Scientist: The target is BamE, a beta-barrel assembly machine subunit from Alcaligenaceae.

Target sequence: MSIALLLRRGACLLGTAALLAACASPAGIQPGESGSAVTTRLGRPTLERPLPGGGQRLIYSSQPMGQYAWITDVGPDGKVIGTTQALTSERFRMLDSGHWDTERLLFEFGPPAEITRVGLKGEQIVWGYRFREDGVWNSLMYVYVTDKGVVTRYHPGPDPLMEPRFQLGM

Starting minibinder: MSEEEIEQFLEEILVQVNSFLRKNFGKSVTYEEFLEYADEDLEVYLKAEDLDEARKKFRISLFKFFKKFQ

Backbone model:
């Protein structure tokens, strides 16, 4: 058995792992693809919602442990309109305008990584979204929600899950 | 930063600390306890020009704050 054959087997194993990771994400989804083909390839979305004007929004979220959530919009003709990364600083700035509630958060960002009640008696509710902020920071987006499901404030901060584990392993 | 921005920044840090402590250790700290432990680390960030600058500078040190309150 040659060394070249062993290297080809190793490359195939690495390629297989890469393909599995790519298949677990919407990378490579093209506009005009069949929406049913997307769900066959990627499986059941984390969240599915009707689009205004018809069609469906599919959300493939890596929350709670991952940093990404992919939106794939499928038109009323059953064809992919497009795919985008939901969890970015630019998209979170949408919270600066208009009225936001928990349903709109789910529609635009998918399920959060965590929902935490804070304050001495748990009177503040925070939805936390884990994301890669501006390509450099491992962050949580803190989104403040009232008991009635209304968003009042948001700000980013460091992600303690990523930072403590990394620092402790050094 | 204005006094209002400083207060908002400190409240944001407190929420972040308590979200971490509640999730991982079932505990929380008061605003006064937080300030007692965080005073020297915060001085650098409170001199930031605005809230966005303070938030960016703070993210490097937040792990130290989490450890202080364990």
């Amino acid at each position: 058995m040659s060394i070249a054959l062993l290297l080809r087997r190793g490359a195939c194993l690495l390629g297989t792992a890469a393909l599995l990771a790519a298949c677990a994400s919407p990378a490579g989804i093209q506009p005009g693809e069949s929406g049913s083909a997307v769900t066959t390839r990627l499986g059941r979305p984390t969240l599915e919602r009707p689009l205004p004007g018809g069609g469906q929004r599919l959300i493939y979220s890596s929350q709670p442990m991952g940093q990404y959530a992919w939106i794939t919009d499928v038109g009323p003709d059953g064809k992919v309109i497009g795919t985008t990364q939901a969890l970015t600083s630019e998209r979170f700035r949408m919270l600066d305008s208009g009225h936001w509630d928990t349903e709109r958060l789910l529609f635009e960002f998918g399920p959060p990584a965590e929902i935490t009640r804070v304050g001495l008696k748990g009177e503040q509710i925070v939805w936390g979204y884990r994301f890669r902020e501006d390509g450099v920071w491992n962050s949580l987006m803190y989104v403040y929600v009232t008991d009635k499901g209304v968003v009042t404030r948001y700000h980013p901060g460091p992600d303690p899950l990523m930072e403590p584990r990394f620092q402790l392993g050094m | 930063m204005s006094e209002e921005e400083i207060e908002q920044f400190l409240e944001e840090i407190l929420v972040q600390v308590n979200s971490f402590l509640r999730k991982n250790f079932g505990k929380s700290v008061t605003y006064e306890e937080f300030l007692e432990y965080a005073d020297e680390d915060l001085e650098v960030y409170l001199k930031a020009e605005d809230l966005d600058e303070a938030r960016k500078k703070f993210r490097i040190s937040l792990f130290k704050f989490f450890k202080k309150f364990q």

Colleague: Every structure and outcome here is computed, and none comes from a binding measurement.

Scientist: What does F66M do? The binder's Phe66, in helix 3, rests against the target's Pro160.

Colleague: The modelled interface improves, and this mutant becomes the incumbent. Met66 holds no lasting contact, so the cause is unclear. Elsewhere, binder Glu11 now meets target Leu120, though it also approaches the like-charged Glu123.

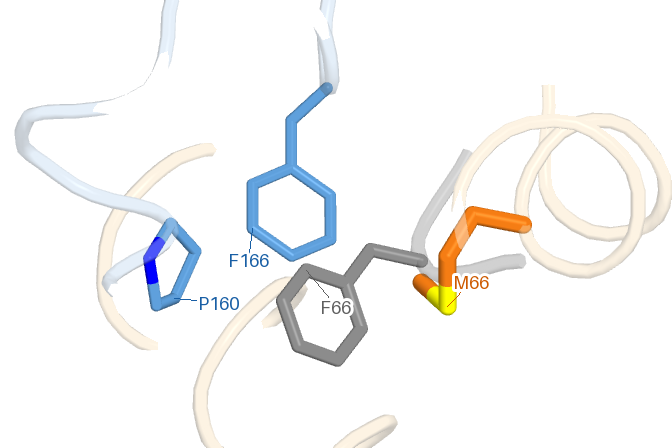
F66M beside target Pro160 and Phe166, with the old side chain gray, the new one orange and target residues blue. Dashes in these pictures mark polar contacts in a single prediction; only those that persist from model to model count as bonds in the text.

Scientist: And Q16S, in helix 1, where Gln16 lies against the target's Tyr142 and His155?

Colleague: The modelled interface deteriorates, so Gln16 stays. Serine only grazes target Tyr142, Gly157 and Pro158. It is probably too short to cover both aromatic rings, and new packing by helix 3 apparently does not compensate.

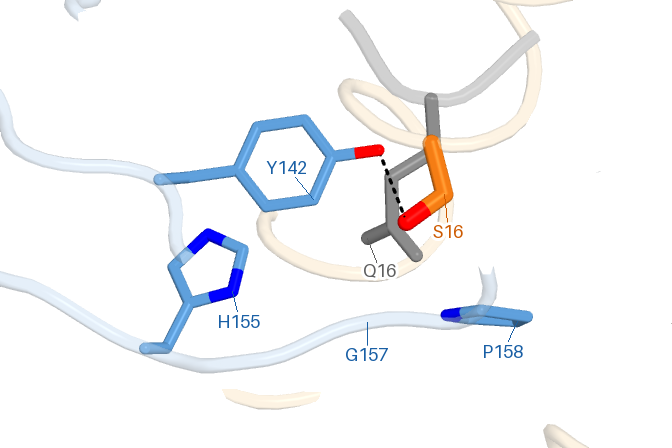
Q16S with target Tyr142, His155, Gly157 and Pro158.

Scientist: Arg59 in helix 3 forms a salt bridge with target Glu133, hydrogen-bonds to Ser139 and touches Pro156 and Gly157. What about R59I?

Colleague: The modelled interface deteriorates sharply, and the binder can no longer be placed reliably. Isoleucine's side chain offers neither charge nor a hydrogen-bond donor, so it likely removes a polar anchor.

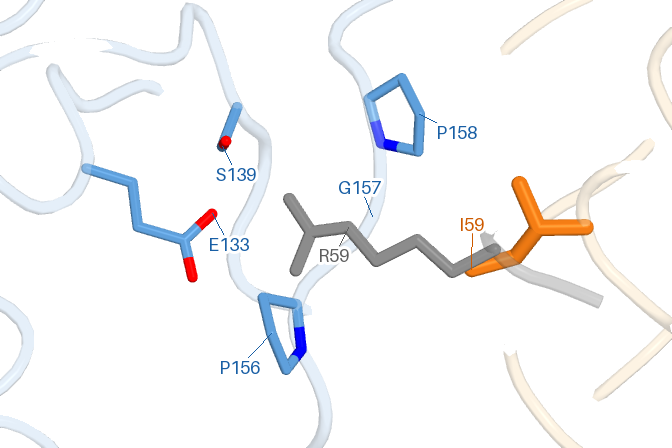
R59I overlaid on the earlier pose, near target Glu133, Ser139 and Pro156.

Scientist: How does R22D fare? Arg22, in helix 1, pairs with the target's Glu114.

Colleague: There is a large deterioration in the modelled interface, with no dependable pose. Aspartate would face another acid, presumably turning attraction into repulsion.

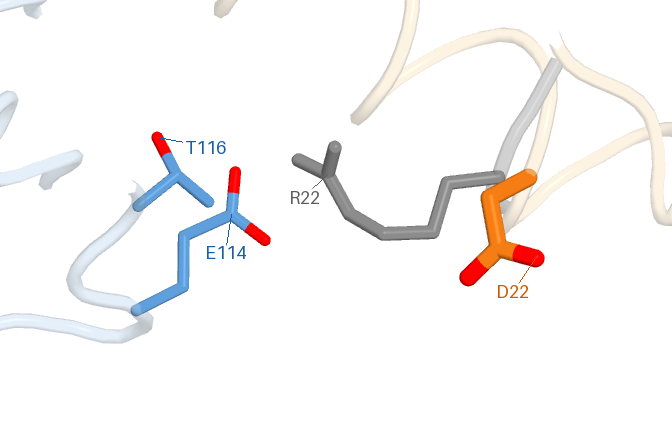
R22D overlaid on the earlier pose, near target Glu114 and Thr116.

Scientist: Take E12R, F20G and Y31F together. In helix 1, Glu12 pairs with target Arg153 and touches His155, while Phe20 meets target Pro160 and Phe166. Tyr31, in helix 2, touches target Leu120.

Colleague: The modelled interface deteriorates greatly, leaving the binder's position uncertain. Arg12 may repel target Arg153, and glycine gives up packing and tends to weaken helices, but the three effects cannot be separated.

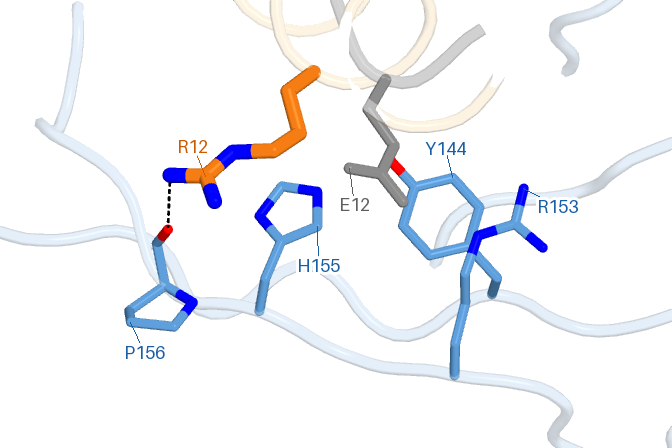
E12R with target Tyr144, Arg153 and His155.

Scientist: What about E11Y? Glu11, in helix 1, lies against target Gly119 and Leu120, hydrogen-bonds to the latter's backbone, and pairs with Arg153, although the target's acidic Glu123 is close.

Colleague: The modelled interface deteriorates severely, and no convincing pose emerges. Losing the salt bridge and pushing a ring against the target's loop probably outweighs any relief from repulsion.

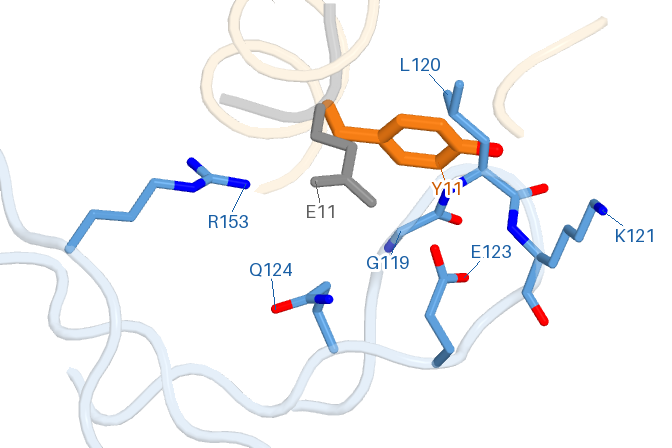
E11Y overlaid on the earlier pose, near target Gly119, Leu120, Glu123 and Arg153.

Scientist: Asn24, in helix 1, only brushes the target's Pro160 and Gln167. What happens with N24R?

Colleague: It improves the modelled interface and joins F66M in the incumbent. Arg24 settles against target Gln167, plausibly through its longer reach. Binder Glu11 also trades its packing against target Leu120 for a hydrogen bond to Gln124.

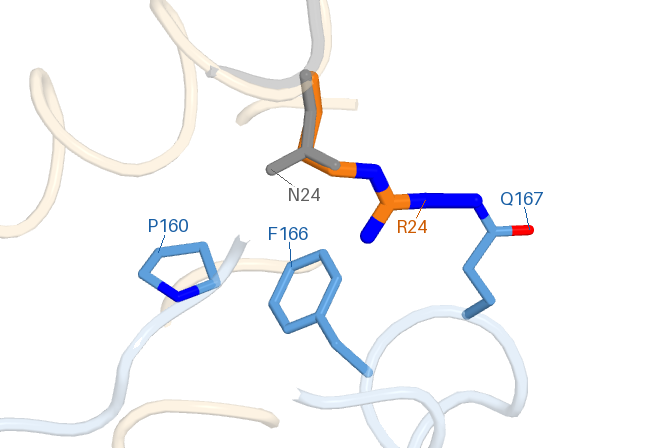
N24R with target Pro160, Phe166 and Gln167.

Scientist: Consider Q8I, D52E and F63I. Gln8, in helix 1, touches target Arg153. In helix 3, Asp52 has no stable partner, and Phe63 meets target Pro158, Glu163, Arg165 and Phe166.

Colleague: The modelled interface is essentially unchanged, so the incumbent stands. Ile8 still touches target Arg153, Glu52 remains free, and Ile63 keeps the old partners except Pro158. This suggests that position 63 can manage without a ring.

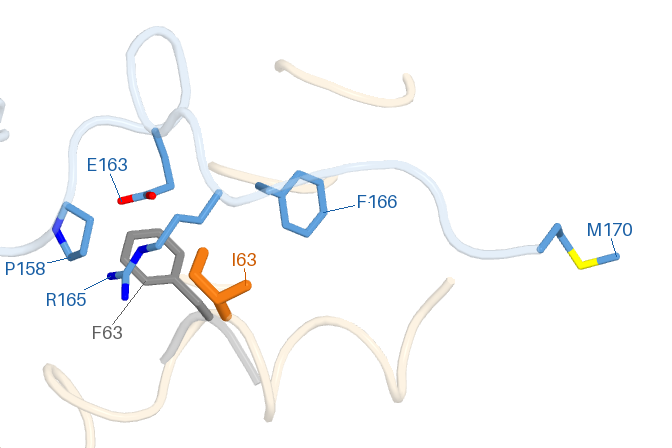
F63I with target Pro158, Glu163, Arg165 and Phe166.

Scientist: And E12D? The incumbent's Glu12 lies against target Tyr144 and His155 and forms a salt bridge with Arg153.

Colleague: The modelled interface deteriorates steeply. Asp12 keeps the salt bridge and the His155 contact but loses Tyr144. Binder Glu11 and Val15 also lose their packing against target Gly119 and Val126, respectively. Charge alone seems insufficient: glutamate's extra methylene may let the helix sit properly.

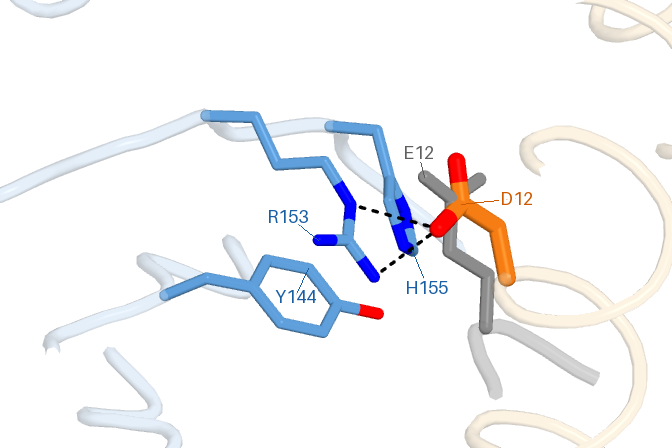
E12D with target Tyr144, Arg153 and His155.

Scientist: What of K23Y, R55D and K67M? Lys23, in helix 1, pairs with target Glu114, touches Leu161 and sits near the like-charged Arg130. In helix 3, Arg55 skims target Tyr154 and His155, while Lys67 has no persistent contact.

Colleague: Together they make the modelled interface deteriorate heavily, with no trustworthy placement. The lost salt bridge or the removal of three positive charges could matter, but no single mutation can be blamed.

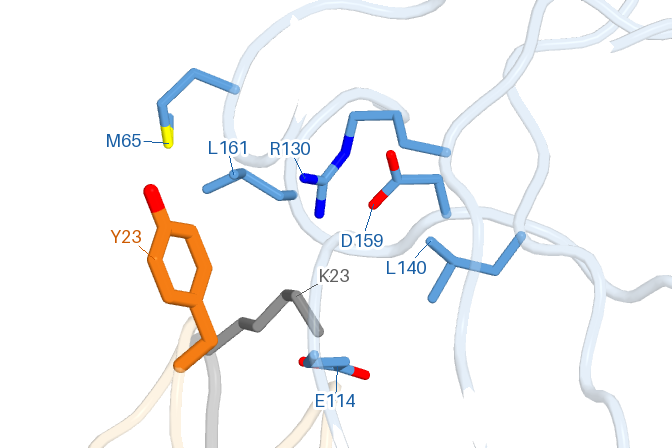
K23Y overlaid on the earlier pose, near target Glu114, Arg130 and Leu161.

Scientist: How about E7V, E12L and R55I? Glu7, in helix 1, grazes target Leu120. Binder Glu12 engages target Tyr144, Arg153 and His155, and binder Arg55 brushes Tyr154 and His155.

Colleague: The modelled interface deteriorates drastically, and the pose is unresolved. Leucine cannot pair with target Arg153, which makes E12L a likely contributor given that position's sensitivity, though the other mutations may add to it.

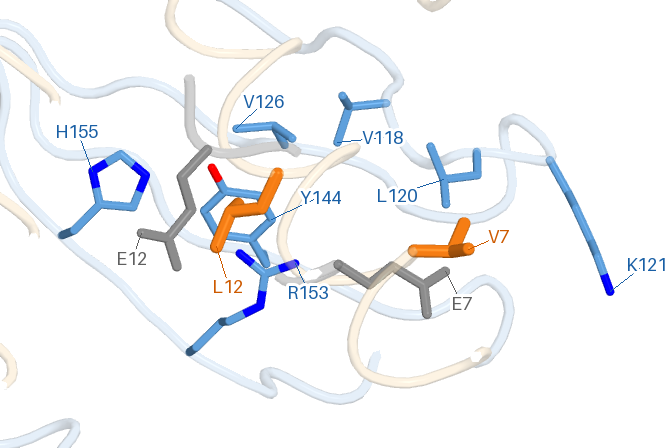
E12L and E7V overlaid on the earlier pose, near target Leu120, Tyr144, Arg153 and His155.

Scientist: Another mutant combines E12V, V15F and Y31M. Glu12 has those same partners, Val15 in helix 1 nestles against target Val118, Val126 and Tyr142, and binder Tyr31 touches target Leu120. What follows?

Colleague: A major deterioration of the modelled interface, with no reliable arrangement. Valine removes the charge at position 12, and phenylalanine may crowd position 15, but their shares and that of Y31M are unknown.

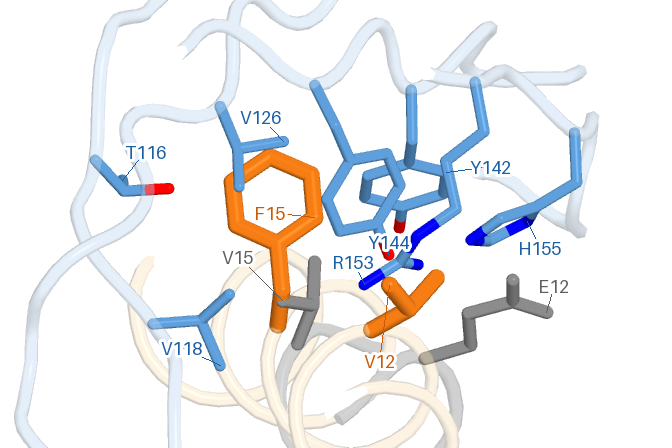
V15F and E12V overlaid on the earlier pose, near target Val118, Val126, Tyr142 and Arg153.

Scientist: And V15Y alone, where valine meets the target's Val118, Val126 and Tyr142?

Colleague: The modelled interface deteriorates sharply, and the binder finds no clear pose. This hydrophobic patch on the target's strands seems to suit a compact side chain, and a large ring probably holds the helix away.

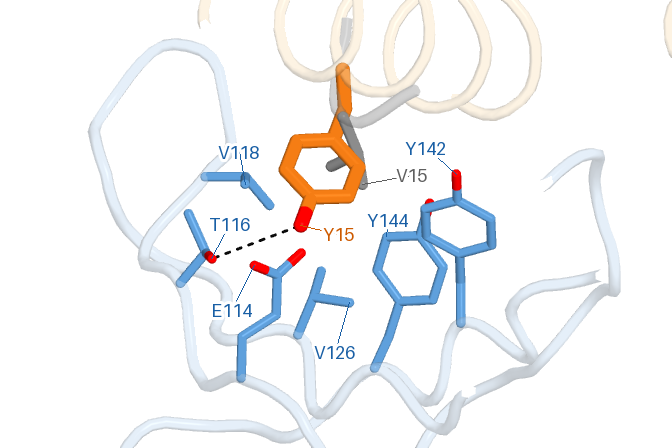
V15Y with target Val118, Val126, Tyr142 and Tyr144.

Scientist: What do S19A, K23H and F63V do? Ser19, in helix 1, lightly contacts target Glu114, Leu140, Tyr142 and Pro160. Binder Lys23 pairs with target Glu114 beside Arg130 and Leu161, and binder Phe63 covers target Pro158, Glu163, Arg165 and Phe166.

Colleague: The modelled interface improves, and all three enter the incumbent. Ala19 grazes target Tyr142 and Pro160, His23 rests against Pro160, and Val63 retains Glu163 and Arg165. Binder Gln8 gains a backbone hydrogen bond with target Arg153. Alanine's helix preference or less repulsion from target Arg130 might help, but neither is isolated.

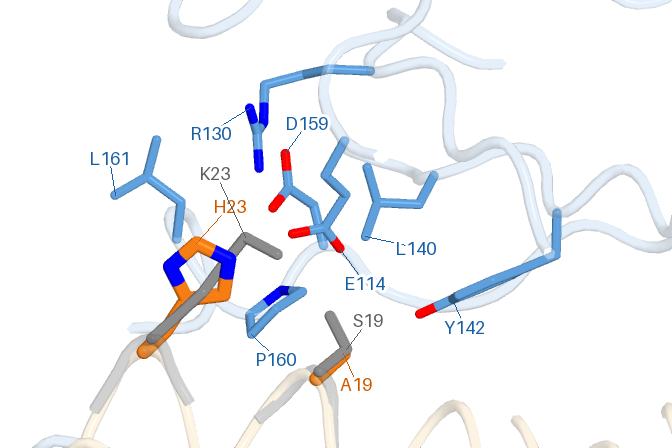
K23H and S19A with target Glu114, Arg130, Tyr142 and Pro160.

Scientist: Ser28 sits in a binder loop without a regular target contact. What about S28E?

Colleague: The modelled interface holds about level, and the mutation is not kept. Glu28 finds no steady partner either, which probably explains the indifference, although a little contact is lost elsewhere.

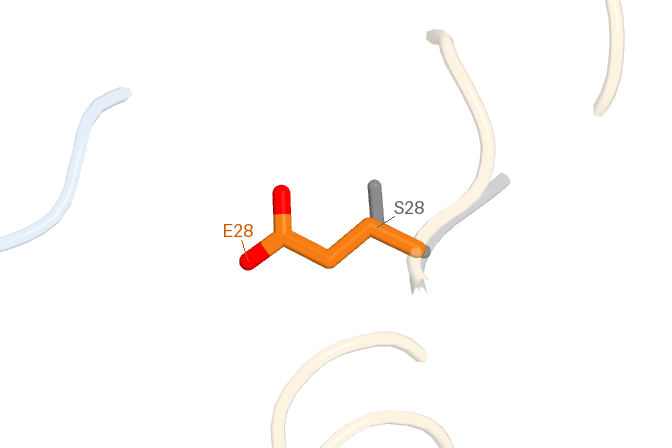
S28E, with no target residue close enough to be drawn.

Scientist: And Q8I, L62S and Q70M? Gln8 touches target Arg153 and makes that backbone hydrogen bond. Leu62, in helix 3, meets target Pro158, and the binder's terminal Gln70 brushes target Phe166.

Colleague: This combination improves the modelled interface and becomes the incumbent. Ile8 and Ser62 keep their packing partners, while Met70 skims target Phe166 and Leu168. Binder Ala19 now presses against target Tyr142, and binder His23 and Arg24 hydrogen-bond to target Glu114 and the Pro160 backbone, respectively. Binder Leu14 and Phe20 lose some packing. Helix 1 may be settling differently, but no one mutation earns the credit.

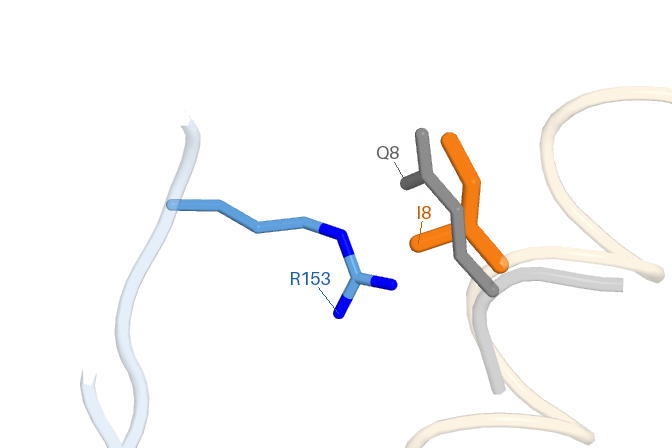
Q8I beside target Arg153.

Scientist: Which design is best overall?

Colleague: This incumbent, carrying Q8I, S19A, K23H, N24R, L62S, F63V, F66M and Q70M. Its modelled interface improves greatly on the starting one and is predicted with confidence.

Final sequence: MSEEEIEIFLEEILVQVNAFLRHRFGKSVTYEEFLEYADEDLEVYLKAEDLDEARKKFRISSVKFMKKFM

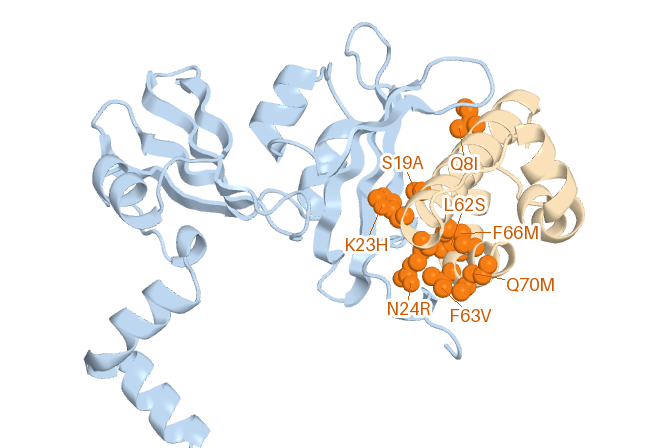
The whole final complex, with the target pale blue, the binder pale orange and side chains that differ from the start as orange spheres.

Scientist: So what does this target want from a binder?

Colleague: The predictions favor a helix 1 that fits closely against the target's strands. Compact, hydrophobic Val15 sits on target Val118, Val126, Tyr142 and Tyr144, while Gln16 reaches target Tyr142 and His155. Around them belong long, complementary charges: glutamates at binder positions 11 and 12 for target Arg153, and arginines at 22 and 59 for target Glu114 and Glu133, respectively.

The target's stretch from Pro158 to Phe166 appears more accommodating. There, arginine at binder position 24 and methionine at 66 are each favored individually, whereas His23, Ser62 and Val63 have support only in combinations.

The predictions argue against removing or reversing the charges at 11, 12, 22 and 59, against large rings at 11 or 15, and against shortening the side chains at 16 or 12, the latter even when its charge is preserved.